Nanobody variants against a Rhodococcus DUF3224 protein

A phenylalanine sits on a loop beside a largely hydrophobic stretch of strands in the target, a DUF3224 domain-containing protein from Rhodococcus. All structures and binding outcomes here are computed predictions, not experimental results.

Target sequence: MSTRHAASTFDVSDFSPRDGSPSVATGVTPGDIEMVKNFSGDIEGRSVTRFVGGLTEDQSAGAYAAWESFEGSIDGVAGSFAFLHMQVLSDSTVEAMALHIVPSSGTGGLAGLAGAGGIRVDEDGTHRLWPDYLLPD

Starting nanobody: QVQLQESGGGLVQAGGSLRLSCAASGYTKSIYEMGWYRQAPGKEREFVAAITKGGGIDYADSVKGRFTISRDNAKNTVYLQMNSLKPEDTAVYYCAAFDQKGLFFMSYWGQGTQVTVSS

Predicted starting complex, target first:
């Protein structure tokens, strides 16, 4: 199998905050949020996102983690899969980033989908997401 | 960050009215939406009403025609006018505010204010 690259953009909608602050207080209080992402490009479809994250008061530091449950297609191959991603912000700079396909989460044509990738927001506000993925023949 | 303070709750007879207020303070410049949610004992928190920075408004079906959300941008305050109150409206009412920076989404919640509608 050869690694393939899929390039996509996404928009966010249906923002729904979820209940509960953690019982242990820290210097950054996380929010817990559900949202929908709609993907275009090499990835077409939608995901439901479970997001936990927070920033300092001046928004210069913090982190988030997100679990995505996606249905649609990658490069025309239909199915569903899950992936997770995170970023750490320090001194207003993204210091760490990860995106990983959840192993064994693929269904339909995406059964056996694996890989990693990235996520970013461009200077013009465009949200981009790209897996570098493997798909069994 | 953002602090939210609700006020205006209390005890009222069915058919009566109450007006809730939620004042936001702190770093409020990037808040794009504020709204009201409620939670009755033993039930999940449910959406009531929301208003966006651009003036878009949404209501839960159960309150349409009876409740009106509004805001005063100069005071960073949203209001919920609740008319024709029913015992089913009894709940703790929470103010919420929503903010975004890039891929980071933040939600802020008030402490809640009790609304009790007696028959």
């Amino acid at each position: 199998m050869s690694t393939r690259h899929a390039a996509s953009t996404f928009d966010v909608s249906d923002f729904s905050p979820r209940d509960g602050s953690p019982s242990v207080a820290t210097g950054v209080t996380p929010g817990d949020i559900e949202m929908v992402k709609n993907f275009s490009g090499d990835i077409e479809g939608r995901s439901v996102t479970r997001f936990v994250g927070g920033l300092t008061e001046d928004q210069s530091a913090g982190a988030y983690a997100a679990w995505e449950s996606f249905e649609g297609s990658i490069d025309g191959v239909a199915g569903s899969f899950a992936f997770l991603h995170m970023q750490v912000l320090s001194d207003s700079t993204v210091e760490a980033m990860a995106l990983h396909i959840v192993p064994s989460s693929g269904t339909g044509g995406l059964a056996g989908l694996a890989g990693a990738g990235g996520i970013r927001v461009d200077e013009d506000g465009t949200h981009r997401l790209w897996p570098d993925y493997l798909l069994p023949d | 960050q953002v602090q939210l303070q609700e006020s205006g709750g209390g005890l009222v007879q069915a058919g009566g009215s109450l007006r809730l207020s939620c004042a936001a303070s702190g770093y409020t410049k990037s808040i794009y939406e504020m709204g009201w949610y409620r939670q009755a004992p033993g039930k999940e928190r449910e959406f009531v009403a929301a208003i966006t920075k651009g003036g878009g408004i949404d209501y839960a079906d159960s309150v349409k025609g009876r409740f009106t959300i509004s805001r005063d941008n100069a005071k960073n305050t949203v209001y919920l006018q609740m008319n024709s109150l029913k015992p089913e409206d009894t709940a703790v009412y929470y103010c919420a505010a929503f903010d975004q920076k890039g891929l980071f989404f933040m939600s802020y919640w008030g402490q809640g204010t009790q609304v009790t509608v007696s028959s």

Numbering runs sequentially along each chain, without an antibody scheme. Each candidate makes changes to the baseline, the best binder so far, and replaces it only by ranking better.

Q: What does Y27N+K101Y+F105R do to the starting nanobody?

A: It ranks worse, with no reliable pose. In CDR3, binder F105 lies among target V12, F15, M35 and F51, a greasy setting that probably suits charged arginine poorly. The other changes may contribute, since binder K101 hydrogen-bonds to the backbone of target Q59 and binder Y27 grazes target E57.

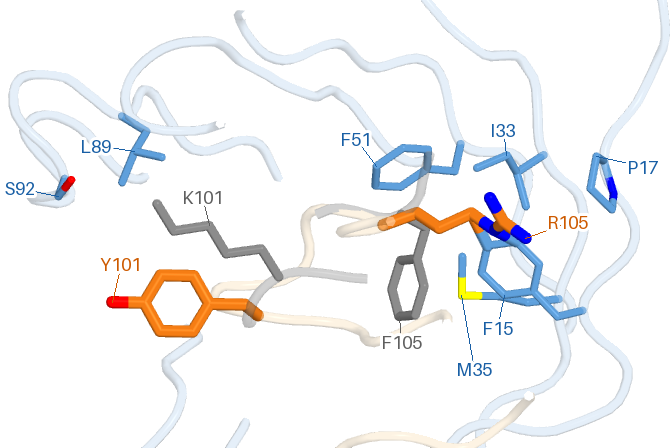
F105R and K101Y near target F15, M35, F51 and L89, with old side chains gray, new ones orange and target residues blue. Only one of the repeated predictions is pictured each time, with dashes for its possible hydrogen bonds; the discussion ignores those that don't recur across predictions.

Q: How does L103M+F104T+M106I, all in CDR3, fare?

A: Predicted affinity falls, and the pose is uncertain. In the baseline, L103 meets target Y64 and I119 through V121, F104 covers target L55, A63, Y64, Q87 and L89, and M106 touches target L55. Trading a broad ring for small, polar threonine is a plausible cause, though it is not isolated.

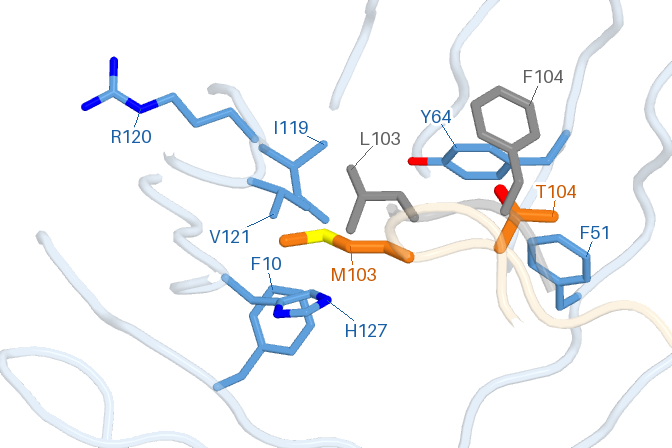
L103M and F104T with target F10, F51, Y64 and I119.

Q: What follows from D99Y in CDR3?

A: The ranking hardly moves. Tyrosine hydrogen-bonds to target Q59 as aspartate does and also rests against it, with no evident benefit.

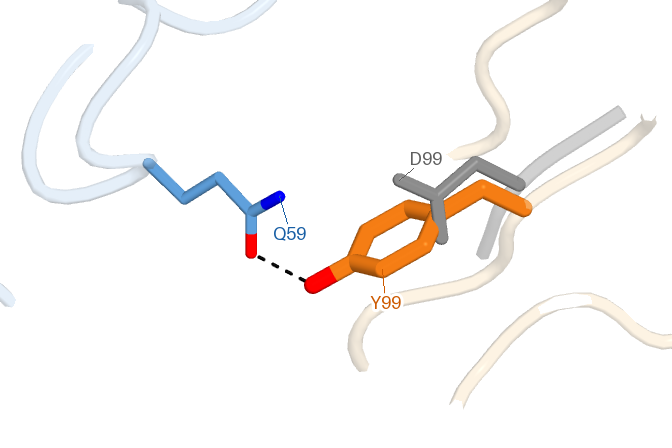
D99Y beside target Q59.

Q: Where does Y27Q+F98Y+F105M rank?

A: It ranks worse and cannot be placed reliably. Binder F98, which touches target P17, gains a hydroxyl, while the F105 ring gives way to a flexible chain and peripheral Y27 loses its ring too. The cost cannot be assigned to any one change.

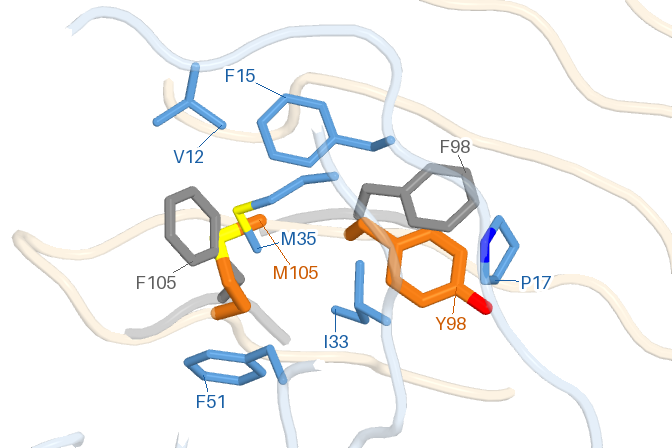
F105M and F98Y near target V12, F15, P17 and M35.

Q: What is the effect of F104Y alone?

A: It is predicted to diminish binding, and no dependable pose emerges. The added hydroxyl may be awkward to accommodate where the ring meets target L55, A63 and Y64, at least in this baseline.

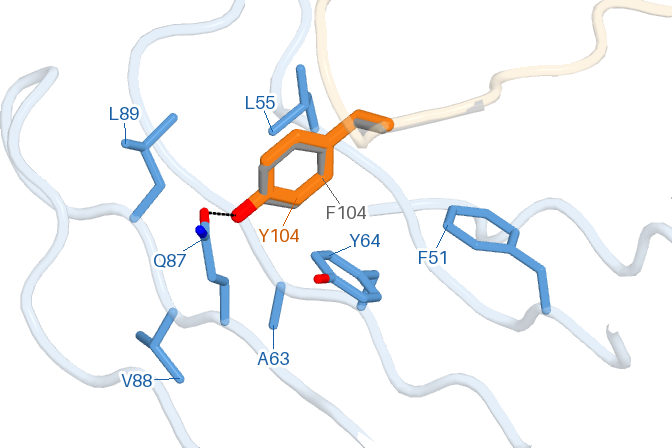
F104Y among target L55, A63, Y64, Q87 and L89.

Q: How does F98L in CDR3 compare?

A: Predicted affinity rises, making this the new baseline. Leucine keeps the contact with target P17 and adds target F15, suggesting that a smaller, branched side chain fits this loop better. In the binder's framework, R45 now leans on target D19, and W109 on target R18.

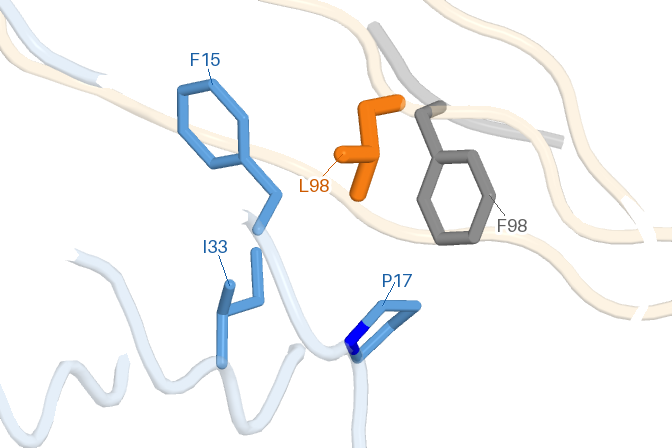
F98L with target F15, P17 and I33.

Q: What happens with Y32L+S107F?

A: This candidate ranks far better and becomes the baseline. In CDR3, S107 touches only target I33, whereas F107 spans target F15, P17 and I33. In CDR1, L32 retains tyrosine's contact with target F15. Wider hydrophobic cover by F107 is the likely reason, although the changes are not separated. Binder R45 and Y108 also gain hydrogen bonds to target D19 and Q59, respectively, while binder L98 leaves target P17.

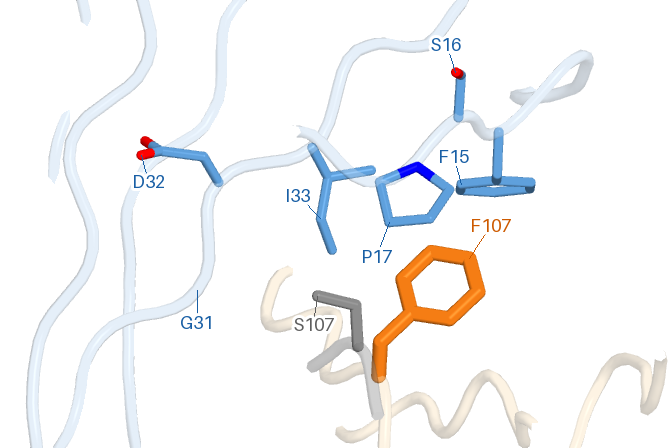
S107F near target F15, S16, P17 and I33.

Q: What does L98I+K101Q+F104I do?

A: It ranks worse. Binder I98 and Q101 preserve their predecessors' contacts, but I104 loses target G62, Q87 and L89. Isoleucine's shorter reach across the strands may explain the decline.

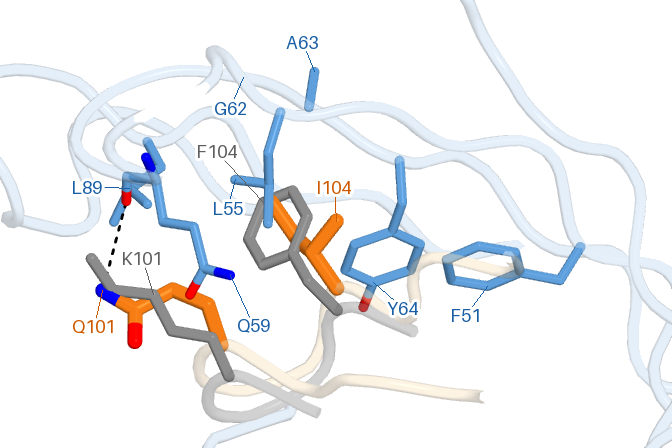
F104I and K101Q with target L55, Q59, Y64 and L89.

Q: How does F104Y fare on the current baseline?

A: Predicted affinity holds about level. Tyrosine hydrogen-bonds to the side chain and backbone of target Q87 but gives up target G62 and L89, apparently an even trade. The same change ranks worse on the starting nanobody, so context matters.

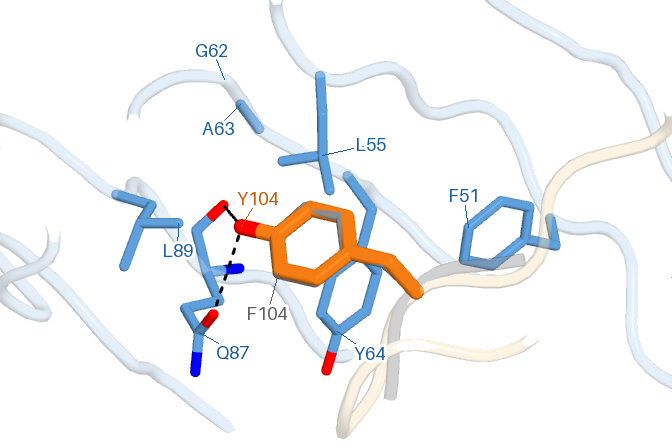
F104Y beside target L55, G62, Y64 and Q87.

Q: What about K101Y by itself?

A: Predicted affinity falls. Tyrosine lies against target L55, Q59 and L89 but lacks lysine's hydrogen bond to the Q59 backbone, and binder Y108 loses its bond to the same residue. The added surface contact seemingly cannot repay these polar losses.

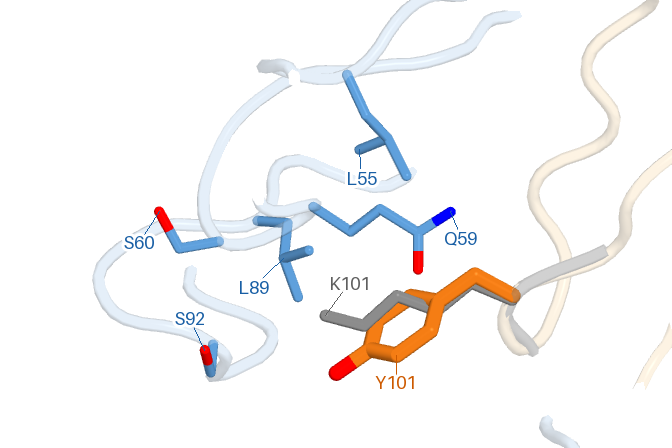
K101Y near target L55, Q59, L89 and S92.

Q: Where does Y108L, at the end of CDR3, rank?

A: It roughly ties with the baseline. Leucine makes no lasting target contact, so tyrosine's hydrogen bond to target Q59 appears dispensable.

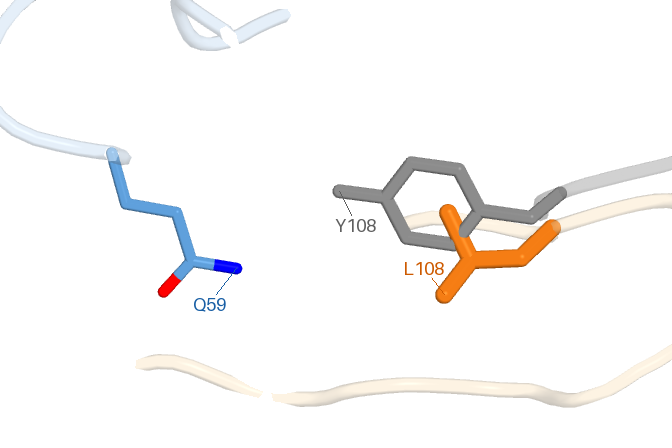
Y108L with target Q59.

Q: What comes of L98Y+F104V?

A: It is predicted to diminish binding sharply. Binder V104 picks up target G54 but no longer reaches target G62, A63, Q87 or L89. Binder Y98 adds target I33 and a hydrogen bond to the backbone of target S16, yet binder F107 loses target F15. Both an underfilled site at 104 and crowding at 98 could be responsible.

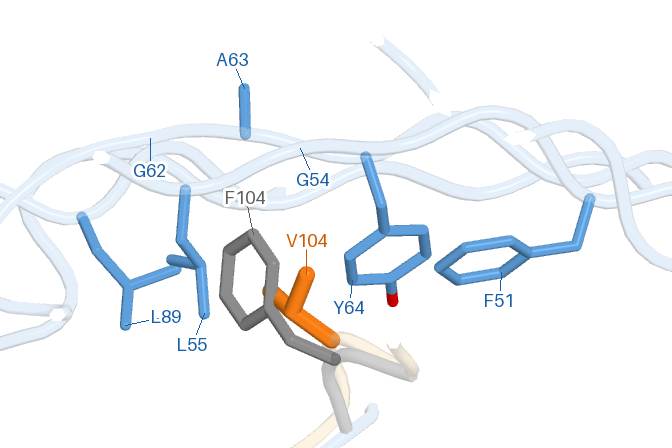
F104V among target G54, L55, Y64 and L89.

Q: How does L32I+M34T+D99Y compare?

A: It is predicted to boost binding, and all three changes enter the baseline. Binder I32 stays on target F15, position 34 in CDR1 has no stable target contact before or after, and Y99 exchanges a hydrogen bond for packing against target L55 and Q59. Elsewhere, Y27 reaches target Q59, K101 bonds to target S92, and L103 meets target F10. Since D99Y alone is neutral on the starting nanobody, the gain may reflect a combined adjustment of the loops.

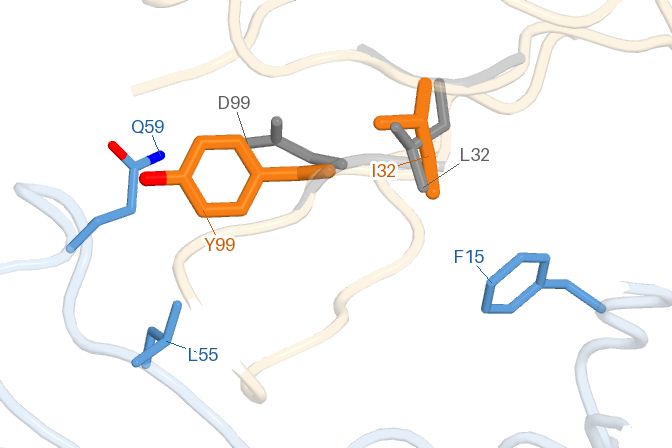
D99Y and L32I with target F15, L55 and Q59.

Q: What is the effect of Y99S+K101P+F105Y?

A: The candidate ranks worse. Binder S99 only brushes target Q59, and P101, which cannot donate hydrogen bonds, loses those to target Q59 and S92. Binder Y105 keeps its hydrophobic neighbors and adds target V12, but brings a hydroxyl among them. Any of these could contribute.

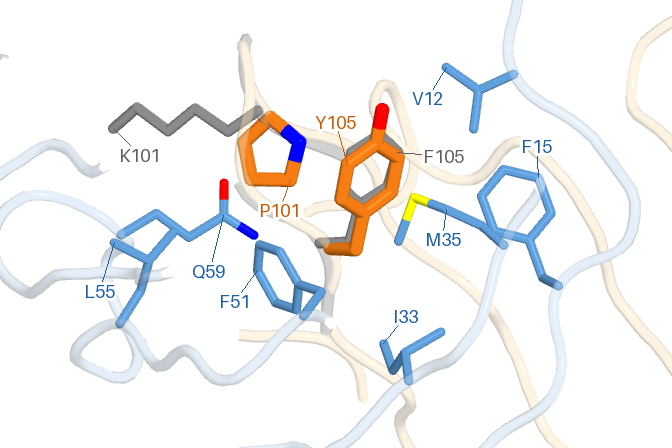
F105Y and K101P near target F15, M35, F51 and Q59.

Q: What does Q100Y in CDR3 do?

A: Predicted affinity falls steeply, leaving no trustworthy pose. Glutamine hydrogen-bonds to target H127, and a bulky, rigid ring may both break that bond and fail to fit.

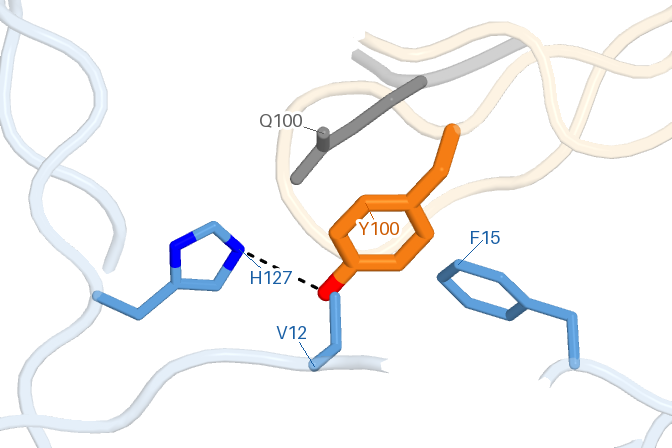
Q100Y with target V12, F15 and H127.

Q: How does F104S fare?

A: It ranks far worse. Serine retains only target L55, abandoning target A63, Y64, Q87 and L89, and binder R45 loses its salt bridge to target D19. This single change is the clearest sign that the ring at 104 anchors the interface.

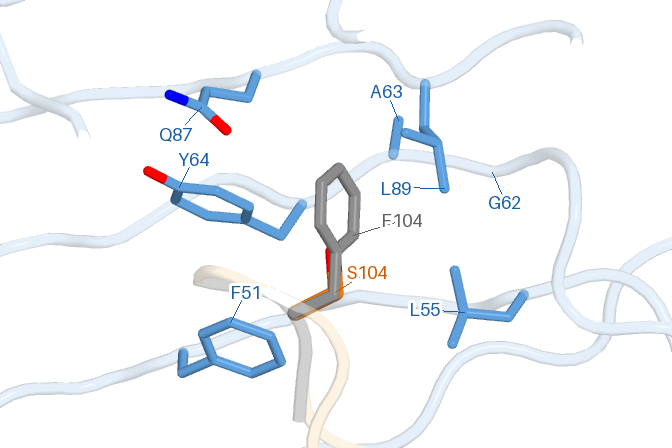
F104S among target L55, A63, Y64, Q87 and L89.

Q: What follows from F105L?

A: The ranking is essentially unchanged. Leucine still touches target F15, M35 and F51, suggesting that hydrophobic bulk suffices here. Some other contacts lapse, including the bond from binder Q100 to target H127, so the Q100Y penalty probably owes more to poor fit than to that bond.

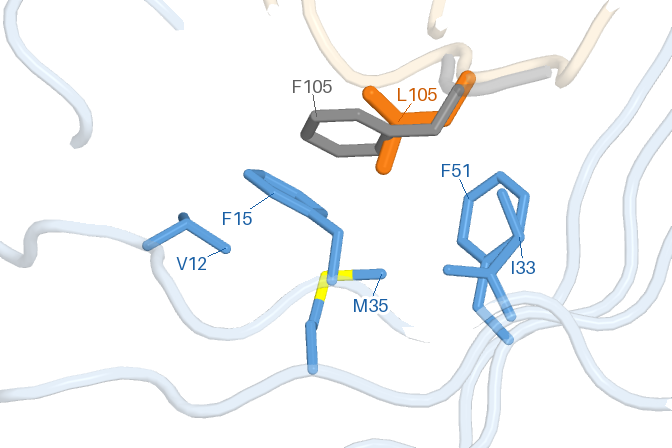
F105L near target V12, F15, M35 and F51.

The best design overall carries Y32I+M34T+F98L+D99Y+S107F. It ranks far better than the start, and its interface is modelled with confidence.

Final nanobody: QVQLQESGGGLVQAGGSLRLSCAASGYTKSIIETGWYRQAPGKEREFVAAITKGGGIDYADSVKGRFTISRDNAKNTVYLQMNSLKPEDTAVYYCAALYQKGLFFMFYWGQGTQVTVSS

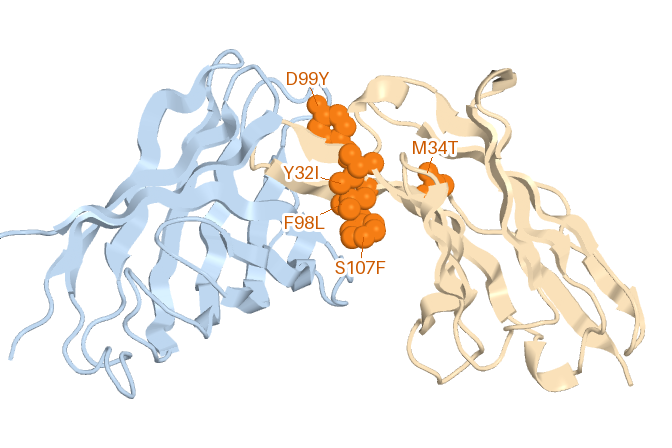
The whole final complex, with the target pale blue, the binder pale orange and side chains that differ from the start as orange spheres.

For this target, the predictions favor a largely hydrophobic CDR3 covering both the strands and the neighboring loop. On the strands, they favor phenylalanine at binder 104, over target L55, A63, Y64, Q87 and L89, flanked by binder L103 and by phenylalanine or leucine at 105. Around target F15 and P17, they favor leucine at binder 98 and phenylalanine at 107, accompanied by an aliphatic residue at 32. At the polar edge, they favor glutamine at binder 100 and a hydrogen-bond donor such as lysine at 101 that reaches the backbone of target Q59, while binder 108 is more forgiving. They disfavor small or branched aliphatic side chains at binder 104 and tyrosine at 100 or 101. Less certainly, since these appear only in combinations, they also disfavor charged or polar groups at 105.